# Shaping a nanobody against a 4a-hydroxytetrahydrobiopterin dehydratase

The starting design is a 117-residue nanobody (VHH) that finds no convincing way to sit on its target, a 4a-hydroxytetrahydrobiopterin dehydratase from Polynucleobacter. All structures here are computed, as is every verdict on whether a change strengthens, weakens or preserves binding; nothing is measured.

Target sequence: MRPLSKSNPPNSLNDFIADLPDWQVSADSKVLSREFIFPDFKSAFQFMSLCANLAEELNHHPDWSNSWNRVAVSLTTHSANALTQLDLTMAKTMDQFSKDVLAG

Starting design: QVQLQESGGGLVQPGGSLRLSCAASGSILSSSIVGWYRQAPGKQREPVAISFPSGSTYYAEPVKGRFTISRDNAQNKVYLQMNSLKPEDTAVYYCWLFDLLTVEASWGQGTQVTVSS

In silico complex, binder last:
């Protein structure tokens, strides 16, 4: 179990990556990115609304953009100049929200 | 592993009310996002209401003003008060929990809500 914190880095990059197979890690290992694709704008916006509540809850906000049915997300912890547990928690929760919106 | 069990579903007339209840195993609600999802026949499962540990909430647009999510962390229960029910609210309602400490999701078995005259 990993505690939530802006300053808590993951124990290893491999553990981090293994839980997030659909995310890409930047060359400097400081940014996680993923593009989410939905059937329509309403679905994409519903996903973003859920994620906005998550961001406020964690006090941790993504760098993201939306174009029609696509949501591009970049996660990093600026105060740590690195990836931390907050980025992992956000990425994994976003994965869950996207699955729920897309229906399984 | 958190286990979730829903109750309170049933048949109700349009304009009626139901209260769904979800019992969670263990004492983890205070560190968890919890909520209700629903799936109507032939449709995708959708989020209905989400409660965050801070007390903030999310409601899907079709249910705003009619549904209220609440939680009792001491009793490990989550509730959905559904008022002014409409036929389009007919669905299987699922309790959902996301443990922020373990980064794991859990789902209930679902309870049927049918709104019909």
């Amino acid at each position: 179990m990993r505690p939530l914190s802006k300053s808590n880095p993951p124990n290893s990059l491999n553990d981090f990556i293994a839980d997030l197979p659909d995310w890409q890690v930047s060359a400097d290992s400081k940014v996680l990115s993923r593009e989410f694709i939905f059937p329509d704008f309403k679905s994409a916006f519903q996903f973003m609304s859920l994620c906005a509540n998550l961001a406020e809850e964690l006090n941790h906000h993504p760098d993201w953009s939306n174009s029609w049915n696509r949501v591009a997300v970049s996660l990093t912890t600026h105060s740590a100049n690195a990836l931390t547990q907050l980025d992992l928690t956000m990425a994994k929760t976003m994965d869950q929200f996207s699955k729920d919106v897309l229906a399984g | 592993q958190v286990q979730l069990q829903e109750s309170g579903g049933g048949l109700v007339q349009p304009g009626g009310s139901l209260r769904l209840s979800c019992a969670a195993s263990g004492s983890i609600l205070s560190s968890s996002i919890v909520g209700w999802y629903r799936q109507a026949p032939g449709k995708q499962r959708e989020p209905v209401a989400i409660s965050f540990p801070s007390g903030s909430t999310y409601y899907a647009e079709p249910v705003k003003g009619r549904f209220t999510i609440s939680r009792d962390n001491a009793q490990n229960k989550v509730y959905l008060q559904m008022n002014s029910l409409k036929p389009e609210d007919t669905a299987v309602y699922y309790c959902w929990l996301f443990d922020l400490l373990t980064v794991e999701a859990s789902w209930g078995q679902g309870t049927q809500v049918t709104v019909s005259s």

Numbering runs sequentially along each chain, not by an antibody scheme. Every change is in the binder, and each mutant is built from and compared with the best design so far.

## CDR2 and its surroundings

Is there any binding benefit from I50V+Y58S?

Result: None; the pair is a predicted liability. Both CDR2 side chains shrink, but neither the start nor the mutant docks reliably, so no contacts explain the decline.

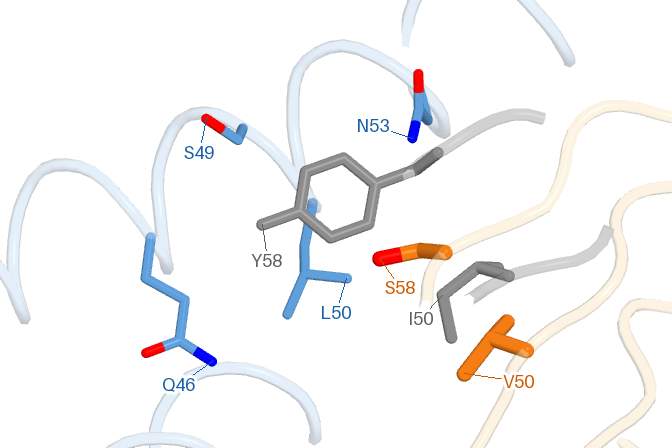
I50V+Y58S near target Q46, S49, L50 and N53, with old side chains gray, new ones orange and target residues blue. The close-ups each come from a single predicted structure, whose polar contacts are dashed; the text counts only contacts that most of the models share.

Does F52R+Y58T leave binding intact?

Result: No, it is predicted to impair binding. Two CDR2 aromatics give way to a charged and a small polar side chain. Placement remains too uncertain to blame either.

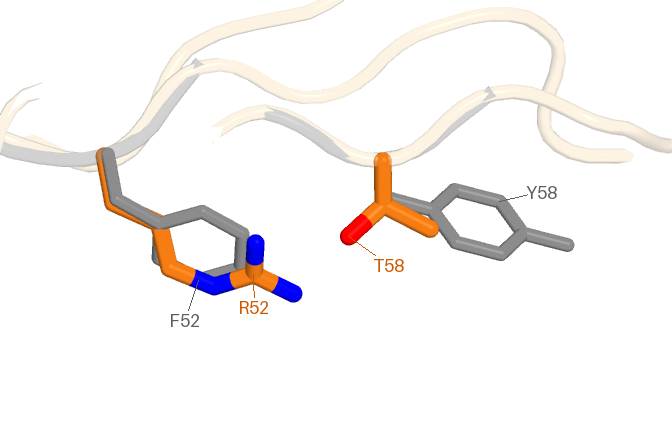
F52R+Y58T, with the old binder laid onto the new pose and no target residue near enough to draw.

Does S56N make the binder bind the target better?

Result: Yes, predicted binding rises sharply, and this becomes the best design so far. The nanobody now has a defined position, with its N56 resting against target N53 and hydrogen-bonding to that residue's side chain and backbone. Asparagine's amide reaches farther than serine's hydroxyl, which may help anchor CDR2 on this helix.

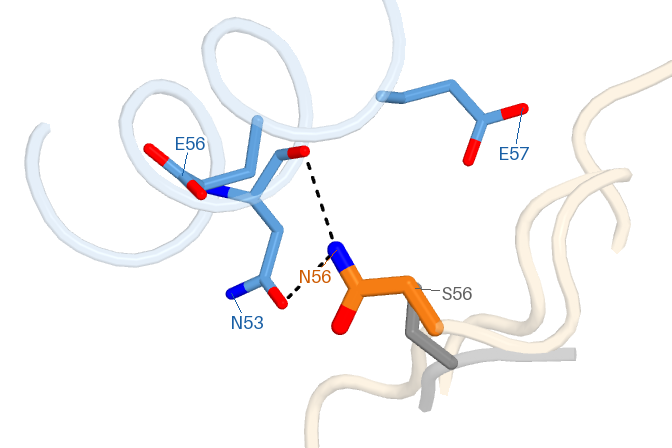
S56N beside target N53, E56 and E57.

S30W+P53K would impair recognition of the target. True?

Result: True, in the prediction. CDR1 position 30 makes no lasting contact with either side chain. In CDR2, P53 lies against target E57, whereas K53 loses touch despite its complementary charge, and the binder docks differently. Proline's rigid ring may help shape the loop, though its effect is not isolated.

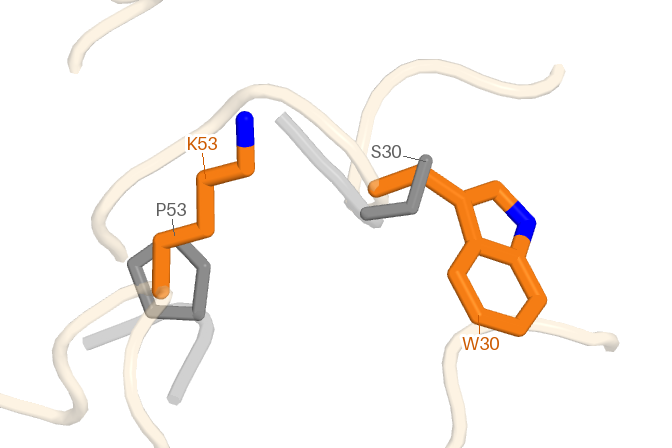
S30W+P53K, with the old binder laid onto the new pose and no target residue within drawing range.

What would you expect F52L to do to the strength of binding?

Result: Weaken it greatly, according to the model. Binder F52 nestles among target N53, L54, E57 and F97; with leucine, the binder no longer settles into a reliable position. Since this is the only change, hydrophobicity alone seems insufficient, and the broad, flat ring probably matters.

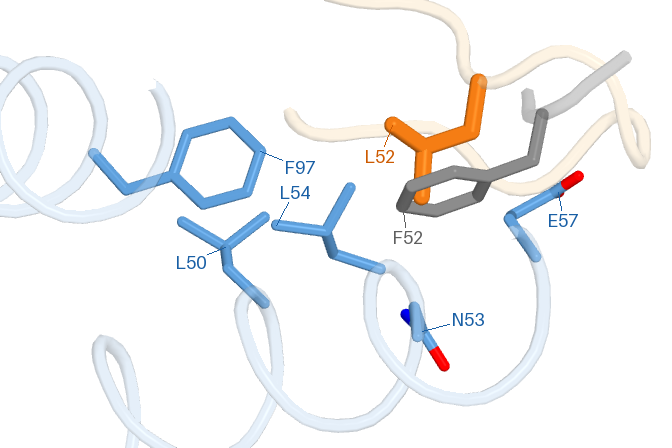
F52L among target L50, N53, L54, E57 and F97.

Would the N56S+L100R mutant bind better or worse than the best design so far?

Result: Worse, as modelled. The returning serine trades asparagine's bonds to target N53 for one to target E57. In CDR3, L100 grazes target T89 and T93, while R100 only brushes E57 in a different docking arrangement. Undoing the helpful S56N is a plausible cause, though arginine may contribute.

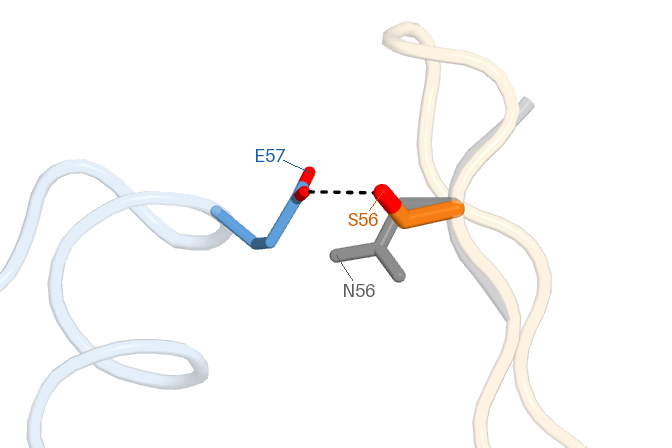
N56S near target E57, with the old binder laid onto the new pose.

## CDR3 alongside CDR2

Does F98L+A105R bring any binding benefit?

Result: Yes, a predicted benefit, and both CDR3 changes carry forward. F98 covers target K92, T93 and Q96, while the smaller L98 meets only T93. R105 keeps alanine's contact with target Q96 and adds a salt bridge to target D100.

The binder shifts, and its V103 backbone gains a hydrogen bond to target Q96. Binder N56 loses its bonds to target N53, and binder W96 leaves target Q96. The new polar links plausibly outweigh these losses.

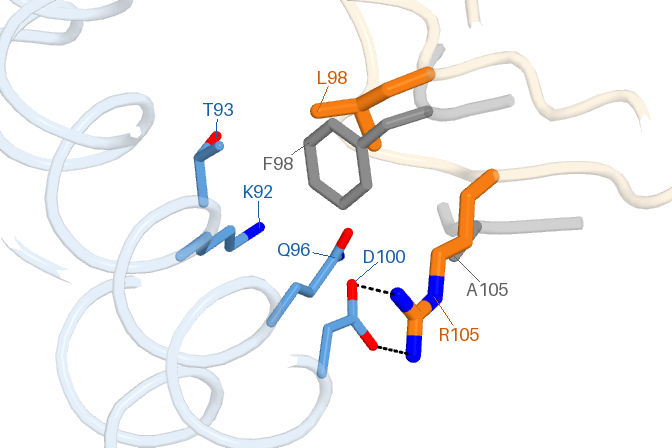
F98L+A105R along target K92, T93, Q96 and D100.

Does binding stay intact with P53V+L98E?

Result: No, the model has it weakening. V53 offers target E57 a backbone hydrogen bond, which proline cannot donate, and E98 hydrogen-bonds to target T93. However, both replace packing contacts, the binder moves, and its W96 parts from target F97. The added bonds apparently fail to repay the lost packing.

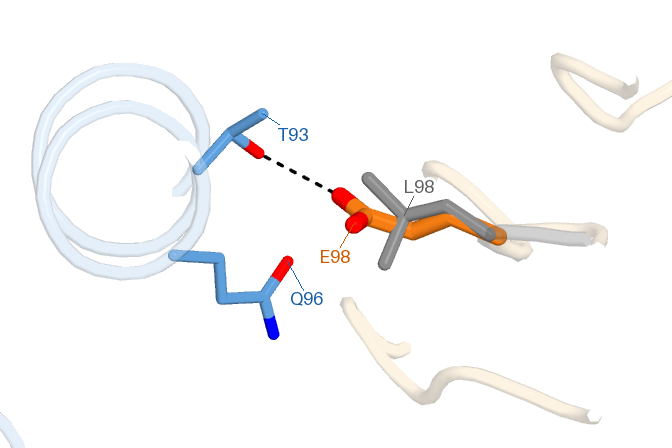
L98E beside target T93 and Q96.

Does S54D+N56S improve binding?

Result: No, predicted binding is far worse, with no dependable placement left. Binder S54 hydrogen-bonds to target E57 through both backbone and side chain, while binder N56 now just skims target N53, E56 and E57. Aspartate beside two target glutamates probably meets repulsion, although position 56 changes too.

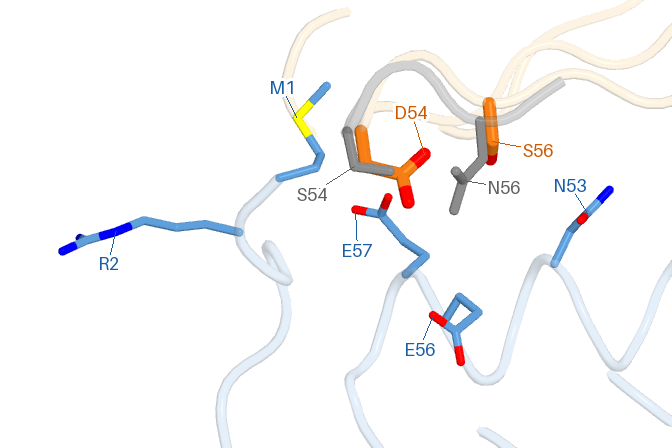
S54D+N56S near target M1, R2, N53, E56 and E57.

P53L+V103N would impair recognition. True?

Result: True, and the predicted loss is large. L53 still contacts target E57 and adds a backbone hydrogen bond to it. In CDR3, V103 presses against target T89 and K92 while its backbone bonds to Q96; N103 keeps only the T89 contact. A polar amide may suit this spot less than compact valine, but losing proline could also cost.

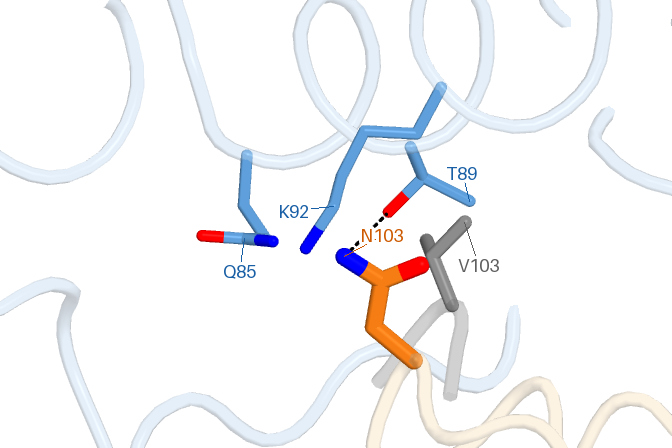
V103N near target Q85, T89 and K92, with the old binder laid onto the new pose.

What should T57A+R105G do to binding strength?

Result: Probably weaken it, the computation says. Binder position 57 gives up only a faint touch on target N53. Glycine at 105 loses both the contact with target Q96 and the salt bridge to D100, and the backbone bond from binder V103 goes too. New contacts from binder P47 to target Q46 and binder I50 to target L50 do not compensate.

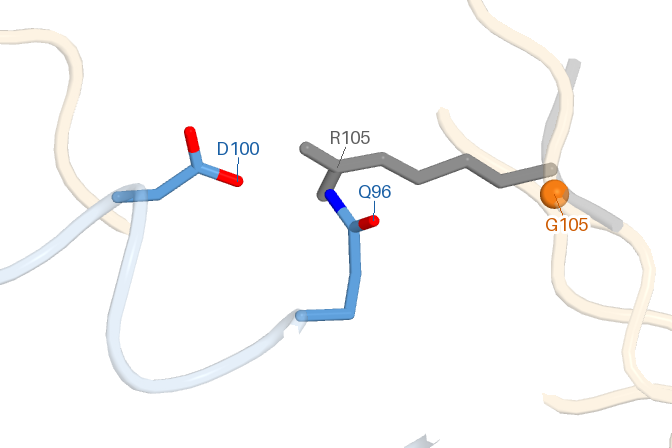
R105G beside target Q96 and D100.

Would N56S+R105A bind better or worse than the best design so far?

Result: Worse, by prediction. Position 56 touches the target only lightly before and after. A105 still meets target Q96 but cannot pair with D100. Binder P47 again gains target Q46, and binder V103 again loses its backbone bond. Two mutants now suggest that arginine helps hold CDR3 in place, though neither removes it alone.

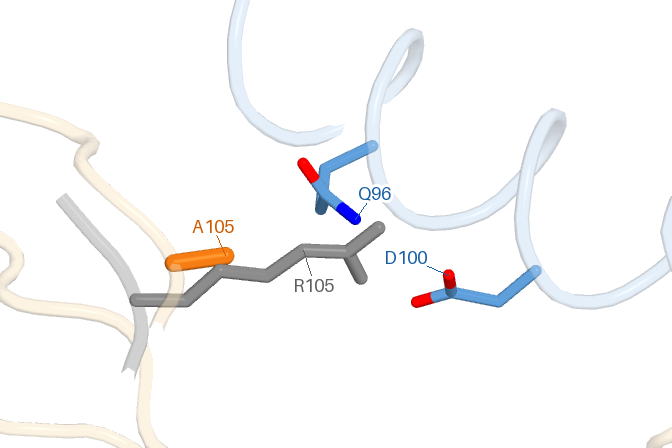
R105A next to target Q96 and D100.

## Around binder position 52

Is any binding benefit expected from I33N+F52I?

Result: None; it is a severe predicted liability, and the docking becomes unreliable. CDR1's I33 only grazes target L54, while F52 lies across target N53, L54 and E57. Isoleucine probably fails to replace the ring, as leucine does, and polar N33 may add to the harm.

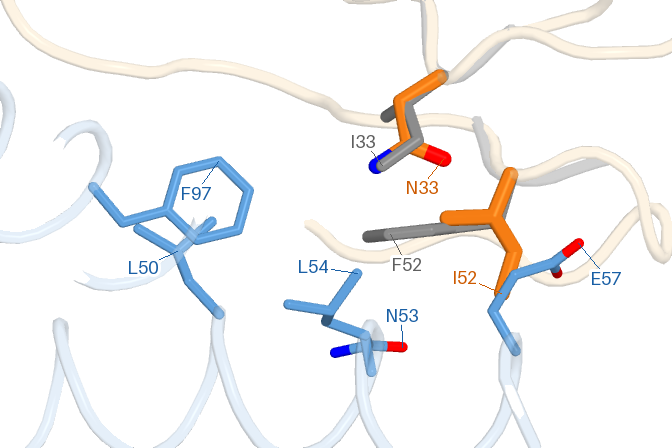
I33N+F52I laid onto the earlier design's pose, near target L50, N53, L54, E57 and F97.

Does I50L+F52E preserve binding?

Result: No, modelled binding falls steeply and no clear placement survives. Binder I50 makes only glancing contact with target L50, and its change is conservative. The likelier culprit is glutamate, which removes the ring and brings negative charge toward target L54 and E57.

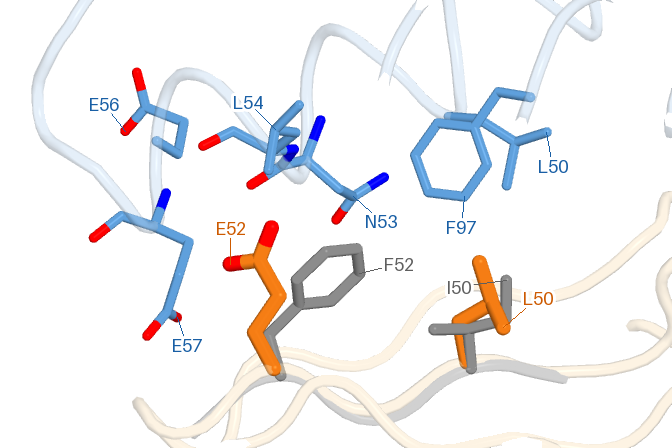
I50L+F52E laid onto the earlier design's pose, near target L50, N53, L54, E56, E57 and F97.

Does S54R+N56R make binding stronger?

Result: Yes, predicted binding goes up, and both arginines stay. R54 gives up serine's side-chain bond to target E57 but keeps the backbone one, lies along E57, and hydrogen-bonds to the backbone of target E56 and E57. R56 turns light touches into firm contact with E56. Binder R105 also gains a bond to target Q96's backbone. Long, positive side chains plausibly suit this acidic helix end, although neither forms a salt bridge here.

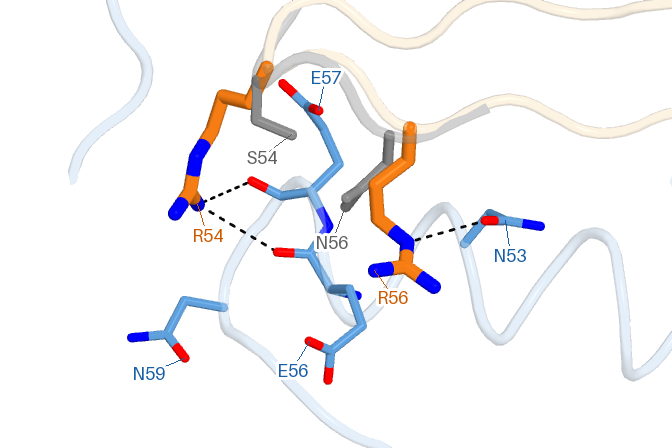
S54R+N56R beside target N53, E56, E57 and N59.

## Across the three CDRs

L100F would impair recognition. True?

Result: True; the model predicts a large decline. Binder L100 now rests against target L58, and phenylalanine extends that contact to L54 and E57. Yet binder W96 loses target F97, and binder R105 loses its bond to target Q96's backbone. The bulkier ring may pry the rest of CDR3 out of position.

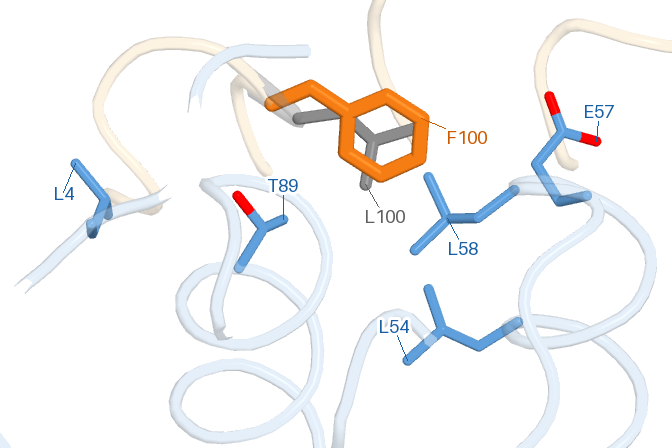
L100F among target L4, L54, E57, L58 and T89.

What effect would you expect L29F+T57L to have on binding?

Result: A predicted strengthening, so both changes are kept. CDR1 position 29 has no persistent target contact in either form, and CDR2 position 57 just brushes target N53 in both. The contacts do not explain the gain.

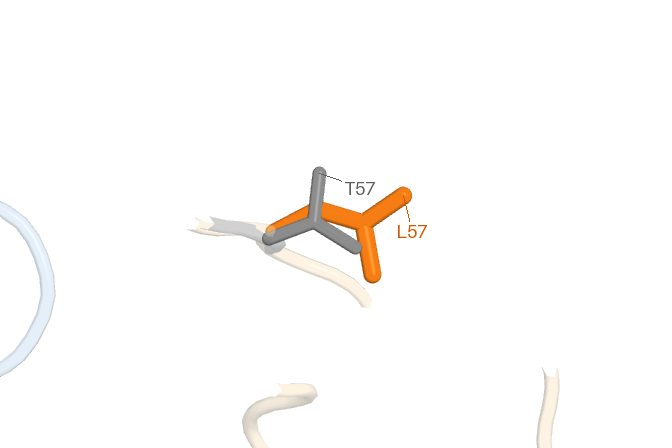
T57L, with no target residue close enough to draw.

Would F52V+Y58N bind better or worse than the best design so far?

Result: Much worse, as computed. V52 retains target N53 and E57 but loses L54. Binder Y58 hydrogen-bonds to target Q46 and covers S49 and L50, whereas N58 only skims S49, L50 and N53. Binder R54 gains a salt bridge to target E57 and binder L101 reaches target L4, but these apparently cannot replace two aromatic rings.

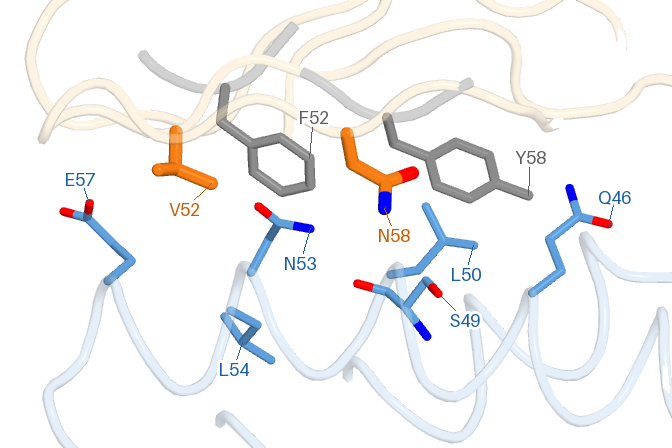
F52V+Y58N along target Q46, S49, L50, N53, L54 and E57.

Does L98R+L100S offer any binding benefit?

Result: None; predicted binding drops heavily and the binder loses its defined position. By now both leucines touch only lightly, L98 at target T93 and Q96, and L100 at target L54, E57 and T89. They may still shape CDR3 or exclude water in ways that charged and polar replacements cannot.

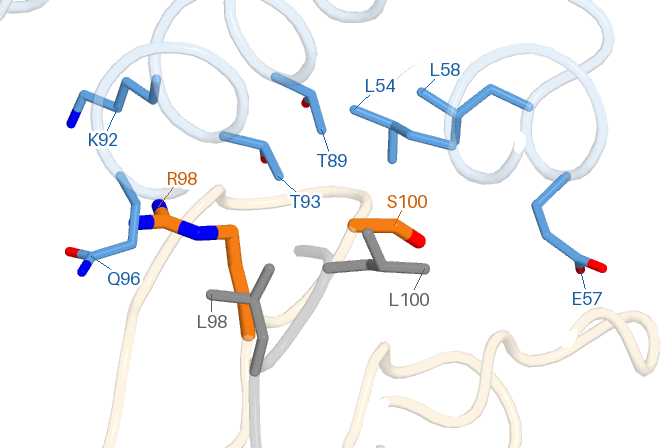
L98R+L100S near target L54, E57, L58, T89, K92, T93 and Q96.

## What this target wants

The best design overall carries L29F+S54R+S56R+T57L+F98L+A105R. It has a confidently modelled interface and is predicted to bind far better than the start.

Final design: QVQLQESGGGLVQPGGSLRLSCAASGSIFSSSIVGWYRQAPGKQREPVAISFPRGRLYYAEPVKGRFTISRDNAQNKVYLQMNSLKPEDTAVYYCWLLDLLTVERSWGQGTQVTVSS

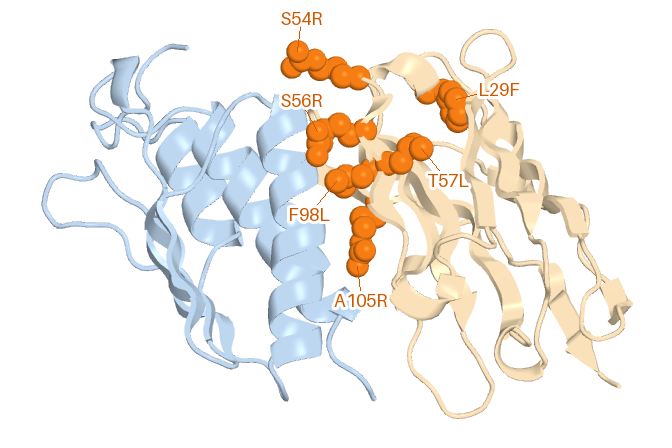
The final complex, with the target pale blue, the binder pale orange and side chains that differ from the start as orange spheres.

Along the target helix from Q46 to E57, the predictions favor aromatics and long, positive hydrogen-bond donors in CDR2. Binder F52 covers target N53, L54 and E57, and every mutant replacing it fares worse. Binder Y58 bonds to target Q46 and covers S49 and L50. Binder P53 and R54 meet target E57, while binder R56 bonds to target N53 and rests against E56.

Along target T89 to D100, they favor compact hydrophobic side chains in CDR3, with leucines at 98 and 100 and valine at 103, plus arginine at 105 to engage target Q96 and D100. Binder W96 meets target F97, framework Y37 bonds to target D100, and framework Q44 touches target A103, though these three binder positions are never varied.

The predictions argue against losing the ring at binder position 52 and against a ring at 100. Less firmly, since the changes come in pairs, they disfavor acids facing target E56 and E57, replacing binder P53 or Y58, shortening binder R105, and polar side chains at binder positions 98, 100 and 103.